# A helix-and-strand minibinder against the Obg domain

The starting design is a 76-residue minibinder set against the Obg domain of the GTPase Obg from Novosphingobium aromaticivorans. Every structure and outcome here comes from computational prediction, and none from a laboratory measurement.

Target sequence: MHFLDQAKIFIRSGQGGPGAVSFRREKYVEYGGPDGGDGGKGGDIIFEAVTGLNTLIDFRYAQHFKAQRGHGGAGKNRTGAGGNDLVIKVPVGTQVLDDDRETVLLDLTEAGQREILLRGGDGGRGNASYKTSTNRAPRQHGPGWPGEEMYVWLRLKLL

Starting design: ESELEKFFKIVNKVIDKVEDILDKRGLPLPDVQVPIMSPEEFLEMLLNQLREQIEDEEIFEEIREEVEEIFEEAAQ

The two are predicted to dock like this:
Amino acid sequence: MHFLDQAKIFIRSGQGGPGAVSFRREKYVEYGGPDGGDGGKGGDIIFEAVTGLNTLIDFRYAQHFKAQRGHGGAGKNRTGAGGNDLVIKVPVGTQVLDDDRETVLLDLTEAGQREILLRGGDGGRGNASYKTSTNRAPRQHGPGWPGEEMYVWLRLKLL
Amino acid sequence: ESELEKFFKIVNKVIDKVEDILDKRGLPLPDVQVPIMSPEEFLEMLLNQLREQIEDEEIFEEIREEVEEIFEEAAQ
């Protein structure tokens, strides 16, 4: 049970964070101008080849890997922070295959090699970015763009 | 359609809900990696992890109620 050379996992990058709907608070004004900032980008799914691993045993059961969502925007035009990337560490010599188990998506051949497989979604626009001369107090915002998701097979080449 | 796919759909909905609640409250988002397990085991694991992170009882109860609702809807 200490050696495994193939595994199936689920991976999902982070959705972008929502833009904020916010208005400045001003004395004697019920609603000030829009000040909602944009959401942050969702985190990426990254594979990294490392020398400290020689088997796929840590993946022996199907696992769900998800990078963090981007943070929502805030008032005062503050952009939300990006979501943390998720780095999946695999042995040097690991291939990442599509769910068909045939199409090679990544081939990780060198220690320290890092490859982005799924990009996180873009953050949504806050209401401040929708302001125009004819829409001076917009209530629109973007919810954030979806990330990507897929099943992949990991295959360790034995030479 | 498979049982694995059904389980990971539940995991996705739950994680999305938790992230939404925590972000709106300005709290750190969790890092959750989920091996295949029963939905009941996942619920217990997640709530135990979040109980350690979240001191505010109202926030934890909000999360618990929303997550349990997702599981109940998935069982129908």
């Amino acid at each position: 049970m200490h050696f495994l050379d193939q595994a199936k996992i689920f991976i999902r990058s982070g959705q972008g964070g929502p833009g904020a709907v916010s208005f400045r608070r001003e004395k004697y004004v019920e609603y000030g101008g829009p000040d909602g900032g944009d959401g942050g980008k969702g985190g990426d799914i990254i594979f990294e080849a490392v020398t400290g691993l020689n088997t796929l045993i840590d993946f022996r059961y199907a696992q769900h890997f998800k990078a963090q969502r981007g943070h929502g925007g805030a008032g005062k035009n503050r952009t939300g922070a990006g979501g943390n990337d998720l780095v999946i560490k695999v042995p040097v010599g690991t291939q990442v295959l599509d769910d068909d188990r045939e199409t090679v998506l990544l081939d990780l051949t060198e220690a320290g090699q890092r490859e982005i497989l799924l990009r996180g979604g873009d953050g949504g626009r806050g209401n401040a970015s929708y302001k125009t001369s004819t829409n001076r107090a917009p209530r629109q915002h973007g919810p954030g763009w979806p990330g990507e998701e897929m099943y992949v097979w990991l295959r360790l080449k034995l030479l | 359609e498979s049982e694995l796919e059904k389980f990971f759909k539940i995991v996705n909905k739950v994680i999305d809900k938790v992230e939404d609640i925590l972000d709106k409250r300005g709290l750190p988002l969790p890092d959750v990696q989920v091996p295949i397990m029963s939905p009941e085991e996942f619920l217990e694991m997640l709530l135990n992890q979040l109980r350690e992170q979240i001191e505010d009882e109202e926030i934890f109860e909000e999360i618990r109620e929303e997550v349990e609702e997702i599981f109940e809807e998935a069982a129908q």

The binder's first helix lies across the target's strands. Its F8 rests on target F10, Q63, H64 and Y151, while its D16, E19 and D20 form salt bridges with target R12, K66 and R69, respectively. A loop then leads into a short binder strand, where V34 pairs with the backbone of target H64. All replacements below are in the binder.

Design 1. P28Q/V32Q replaces a loop proline with no steady target contact and a strand valine that grazes target H64. Predicted binding is improved, and both replacements are kept. Q28 hydrogen-bonds to the backbone of target R69 and lies against target H71, while Q32 pairs backbone to backbone with target K66. The pair probably anchors the loop and extends the strand pairing, though their shares cannot be separated.

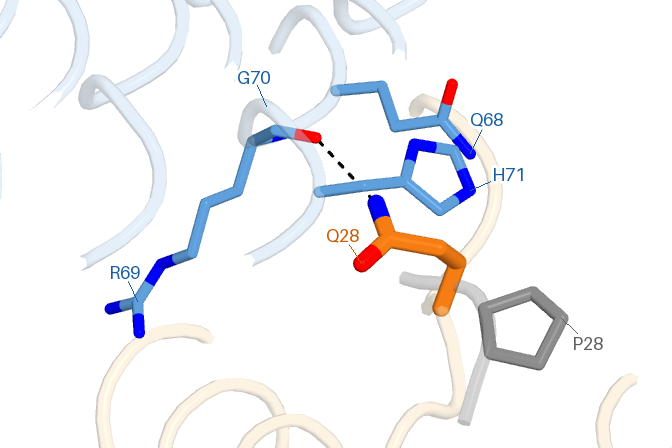
P28Q near target Q68, R69, G70 and H71, with the old binder laid onto the new pose; the old side chain is gray, the new one orange and the target residues blue. In every panel, a dashed line is a polar contact in that particular model; only those that persist from model to model count as bonds in the text.

Design 2. F8H/L29R changes the helix phenylalanine seated on target F10, Q63, H64 and Y151, and a loop leucine whose backbone bonds to target Q68. Against the best design so far, predicted binding is greatly reduced. H8 keeps the same neighbours and hydrogen-bonds to target H64, and R29 reaches the backbone of target R69 and G70, but Q28 leaves target H71. Histidine may be too polar for this aromatic patch, or arginine may be unwelcome beside target R69.

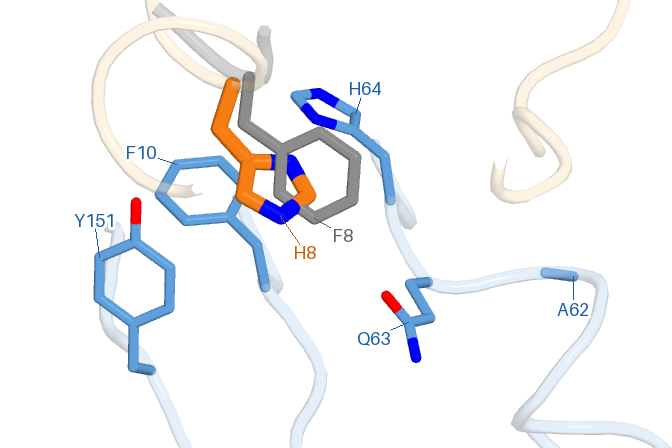
F8H among target F10, Q63, H64 and Y151.

Design 3. E5M/D16K/E19D alters three helix acids: E5 lies against target Y151, D16 pairs with target R12, and E19 now bridges target K66 and R69. Predicted binding is sharply reduced, and the binder has no reliable placement. A lysine facing an arginine is a plausible cause, although the other replacements may contribute.

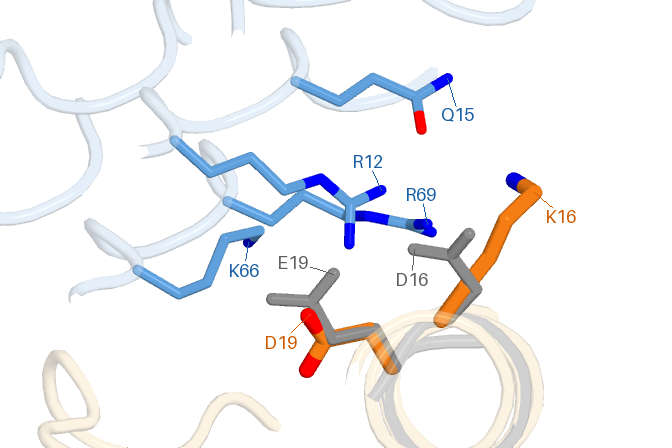
E19D and D16K near target R12, K66 and R69, with the variant laid onto the earlier design's pose.

Design 4. L4M replaces a leucine near the start of the helix that touches target A62. Predicted binding is improved, making this the best design so far. M4 retains that contact and also reaches target K8 and Y151. Its longer, unbranched side chain probably fits better along the lysine's hydrocarbon stem and the tyrosine ring.

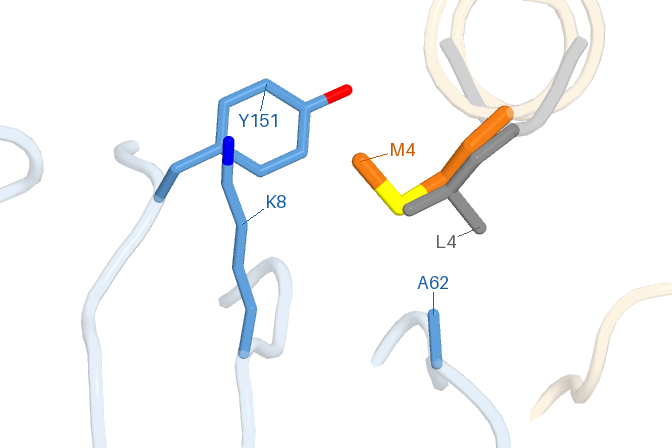
L4M beside target K8, A62 and Y151.

Design 5. F8Y/N12F adds a hydroxyl to the ring lying on target F10 and its neighbours, and replaces a helix asparagine that hydrogen-bonds to target R12 and H64. The result is a large reduction in predicted binding, with no dependable pose. Phenylalanine cannot make the asparagine's side-chain bonds, and either enlarged residue might crowd the interface.

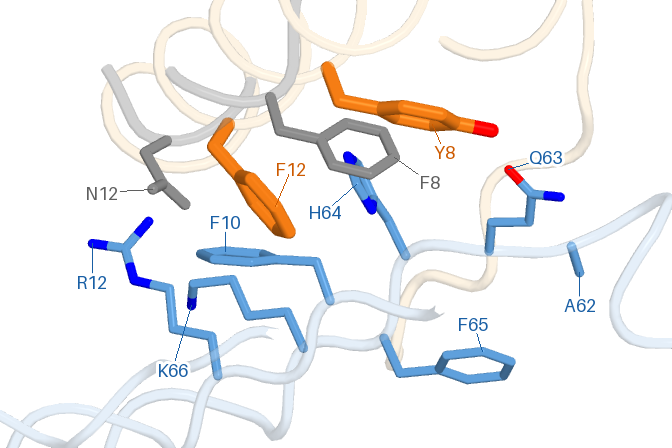
N12F and F8Y near target F10, R12, Q63 and H64.

Design 6. I15E puts an acid in place of a helix isoleucine resting on target K66. Predicted binding is essentially unchanged, and the replacement is set aside. E15 still lies against that lysine and adds a salt bridge to target R12, but I36 loses its backbone pairing with target A62. The gains and losses may cancel.

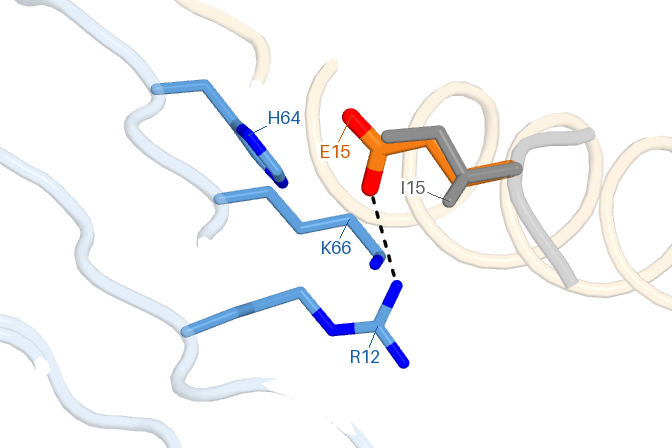
I15E near target R12, H64 and K66.

Design 7. D23K/Q32M reverses the charge of a helix residue touching target P18 and replaces the strand glutamine paired with target K66. Predicted binding is much reduced, and no trustworthy pose emerges. Methionine could in principle make the same backbone bond, so added positive charge near target R69 is a reasonable suspect, though an unproven one.

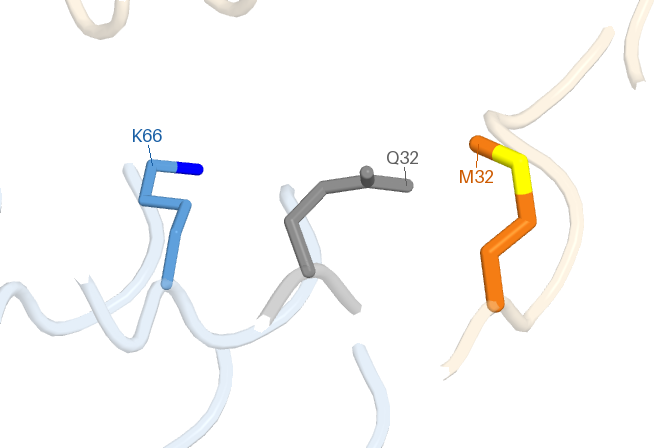
Q32M beside target K66, with the variant laid onto the earlier design's pose.

Design 8. D23A/L50I/E52K trims the aspartate on target P18 and changes two residues of the second helix that have no steady target contact. With all three, predicted binding is about the same, and none is retained. A23 still touches the proline, while I50 and K52 stay clear of the target. Position 23 appears not to need its acid.

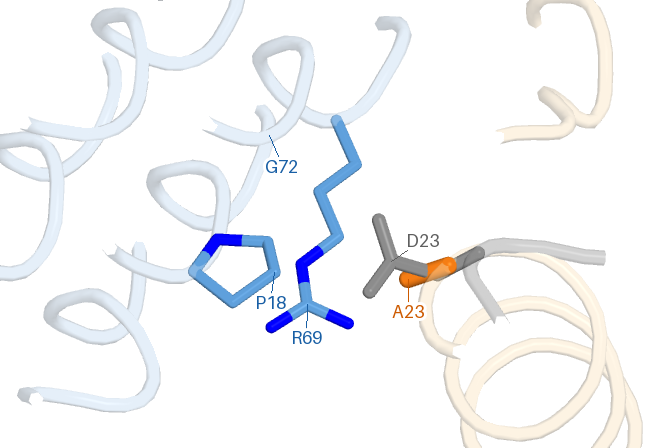
D23A near target P18, R69 and G72.

Design 9. I15E/D23A/D31T revisits the helix residues on target K66 and P18 and replaces a loop aspartate lying against target A67 and L86. Predicted binding is improved, and all three replacements pass into the best design so far. E15 bridges to target R12, A23 stays on the proline, and T31 extends the loop's contacts to target Q68 and N84. Binder E5 also gains a salt bridge to target K8. A neutral threonine plausibly suits the alanine and leucine better than a charge does, but it has no test of its own, so the gain belongs to the combination.

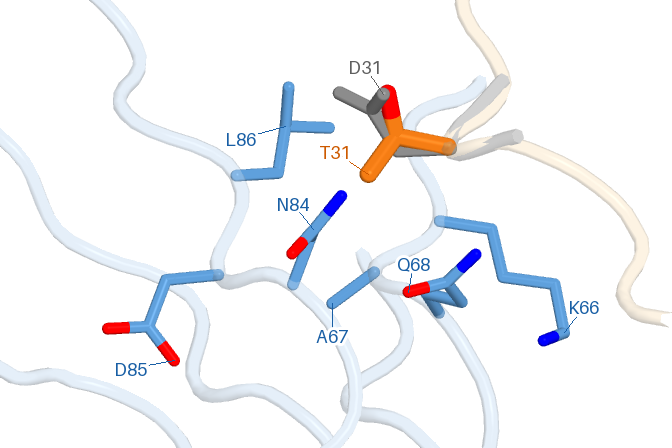
D31T among target A67, Q68, N84 and L86.

Design 10. Q28K/Q32F/V34T changes the loop glutamine bonded to the backbone of target R69, and the strand residues paired with target K66 and with target Q63 and H64. Here predicted binding is reduced. K28 and F32 only brush the target, and T34 rests on target A62 and H64 without the former backbone bonds. Loosening of the loop and strand is the likely cost, a reminder that side-chain changes can disturb backbone pairing.

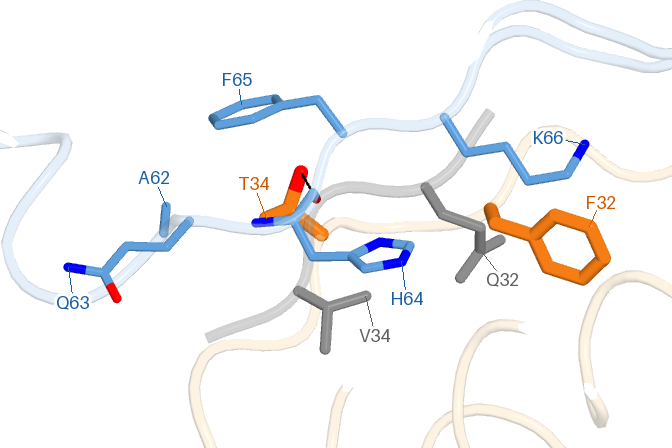
V34T and Q32F along target A62, Q63, H64, F65 and K66.

Design 11. E5V/V11N/E19L removes the helix acids paired with target K8 and K66 and makes the valine on target H64 polar. Predicted binding is heavily reduced, leaving the binder's position uncertain. Valine and leucine cannot form salt bridges, and asparagine is a poorer nonpolar partner, so any of the three could be responsible.

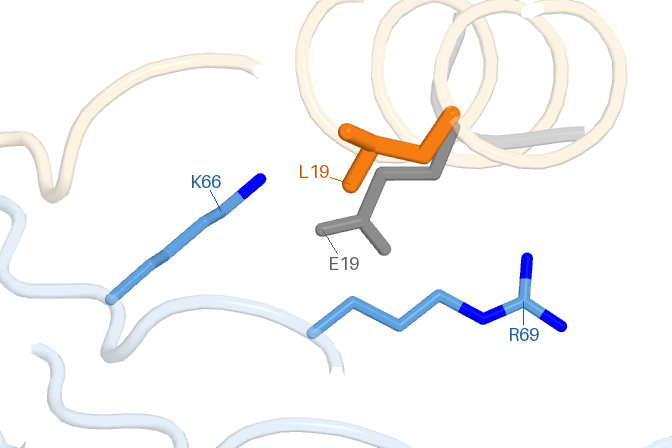
E19L near target K66 and R69.

Design 12. E15P/P35Y replaces the helix glutamate on target R12 and K66, and a loop proline that skims target Y61, A62 and Q63. A steep reduction in predicted binding follows. Y35 lies against target Q63, but P15 makes no lasting contact, and M4 and E5 both lose target K8. Proline lacks the backbone hydrogen that a helix needs and may distort this one.

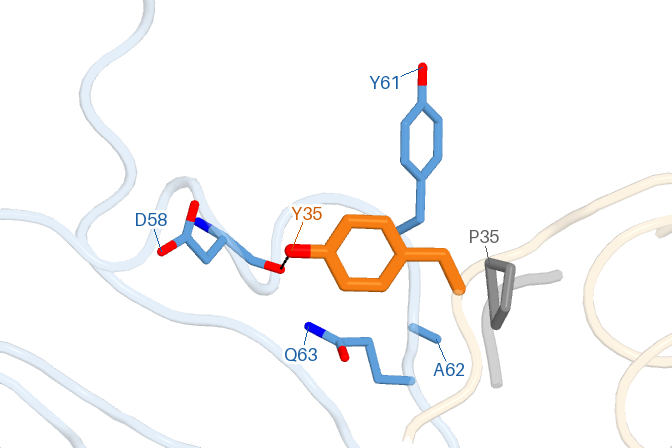
P35Y near target Y61, A62 and Q63.

Design 13. A23V enlarges the helix alanine touching target P18. Predicted binding is little changed, so alanine stays. V23 makes the same contact, suggesting that the extra bulk is tolerated but finds nothing more to hold.

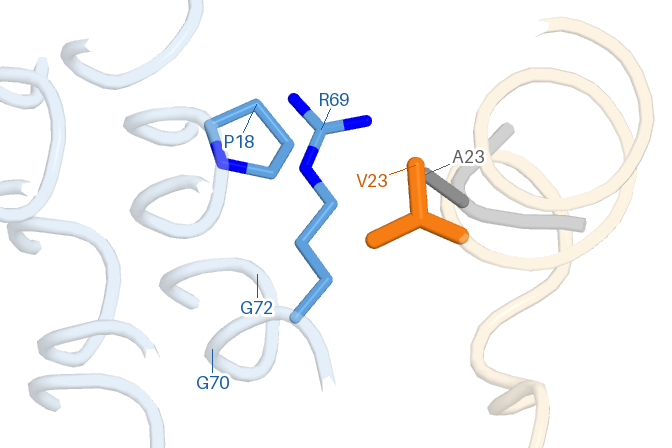
A23V near target P18, R69, G70 and G72.

Design 14. Q28K, now alone, replaces the glutamine that bonds to the backbone of target R69 and lies on target H71. Predicted binding is reduced. K28 keeps the histidine contact but bonds to target Q68 instead, and I36 loses its backbone bond to target Q63. A neutral amide seems to anchor this loop better than a positive charge close to an arginine.

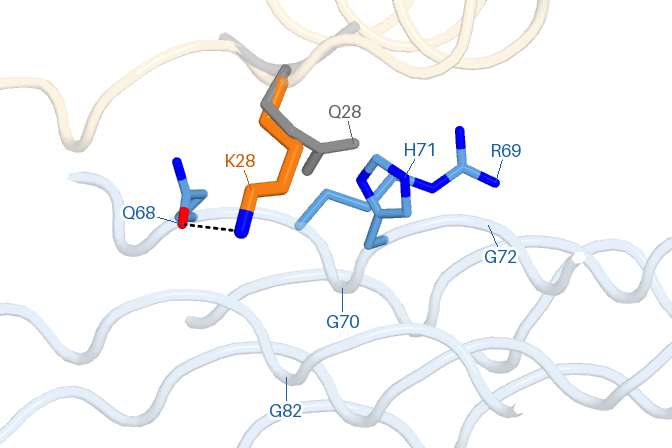
Q28K beside target Q68, R69 and H71.

Design 15. N12V/E19D/P30Q changes the helix asparagine bonded to target R12 and H64, the glutamate paired with target K66, and a loop proline grazing target Q68. Together they leave predicted binding reduced. V12 touches target F10 and R12 without hydrogen bonds, D19 keeps the salt bridge, and Q30 adds little. Binder V11 also leaves target H64, and E5 comes close to the like-charged target D99. Losing the asparagine's bonds may let the helix shift.

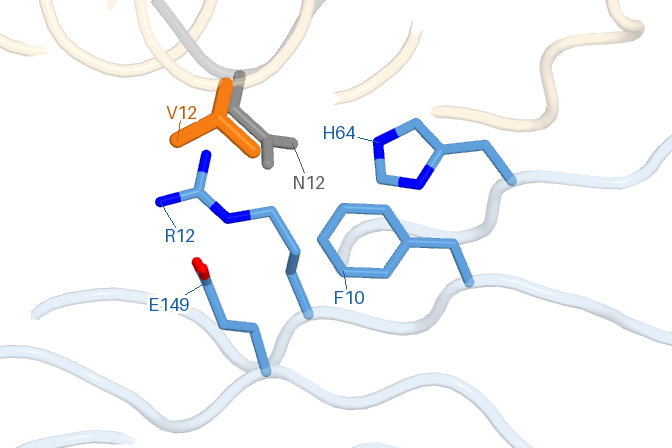
N12V near target F10, R12 and H64.

Design 16. D16S/D20K replaces the helix aspartates paired with target R12 and R69. Predicted binding is greatly reduced, and the complex has no well-defined arrangement. The probable reason is electrostatic: neither new residue can form those salt bridges, and the lysine would face a like charge.

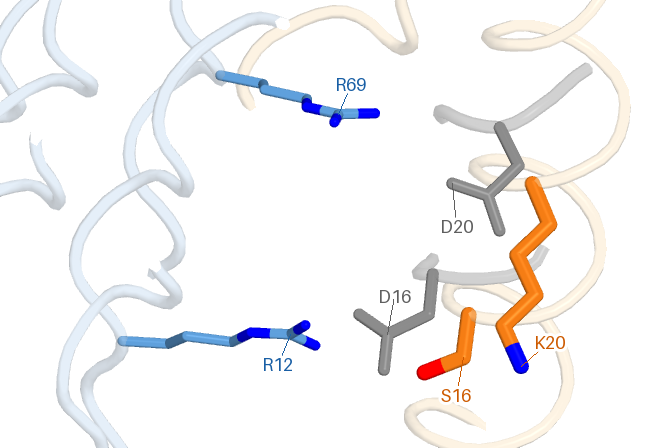
D16S and D20K near target R12 and R69.

Design 17. D16A/I36M removes the aspartate paired with target R12 and changes the loop isoleucine whose backbone bonds to target Q63. The pair gives reduced predicted binding. A16 has no steady contact, while M36 pairs with the backbone of target A62. Because position 36 still makes a backbone bond, the missing salt bridge is the likelier explanation.

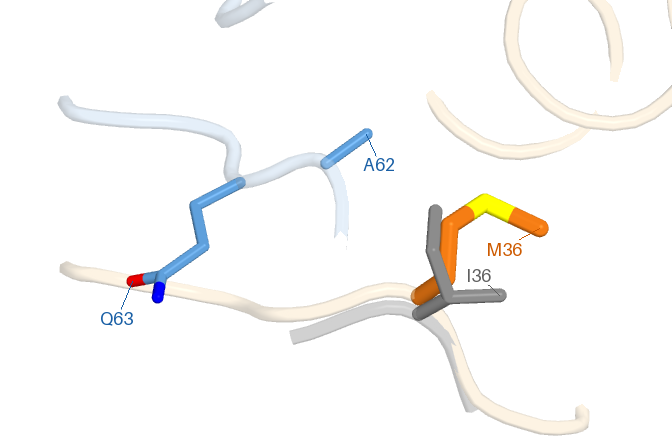
I36M beside target A62 and Q63.

Design 18. E15K/D16R/I36D makes both acids facing target R12 basic and puts an acid at the loop position bonded to target Q63. Predicted binding is severely reduced, with no credible pose. Repulsion from the arginine would account for this, although a contribution from D36 cannot be excluded.

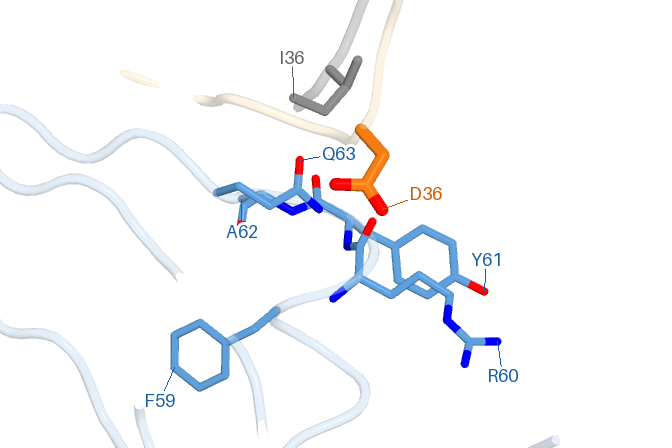
I36D near target R60, Y61, A62 and Q63, with the variant laid onto the earlier design's pose.

Design 9 is the best overall, carrying L4M/I15E/D23A/P28Q/D31T/V32Q. Its predicted binding is greatly improved over the start, and its interface is modelled with confidence.

Final design: ESEMEKFFKIVNKVEDKVEDILAKRGLQLPTQQVPIMSPEEFLEMLLNQLREQIEDEEIFEEIREEVEEIFEEAAQ

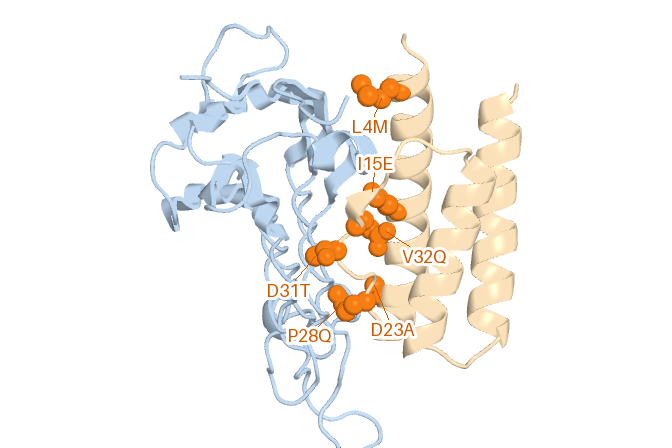
The whole final complex, with the target pale blue, the binder pale orange and the side chains that differ from the start as orange spheres.

The predictions favor a binder helix that begins with nonpolar contacts and continues with acidic ones. M4 reaches target K8 and Y151, F8 covers the patch around target F10, and V11 rests on target H64. N12 supplies hydrogen bonds, while acids at 5, 15, 16, 19 and 20 meet target K8, R12, K66 and R69. Every design that replaces D16 fares worse, though always alongside other changes, whereas glutamate at 15 makes little difference alone. Position 23 accepts alanine or valine against target P18.

Beyond the helix, the predictions favor glutamine at 28 for the backbone of target R69, threonine at 31 near target A67 and L86, and a strand whose Q32 and V34 pair with the target backbone from Q63 to K66. They disfavor positive charges facing the target's arginines, proline within the helix, and changes that loosen the strand pairing. Among these side-chain preferences, the evidence is most direct for methionine over leucine at 4 and glutamine over lysine at 28, since the others rest largely on combined replacements.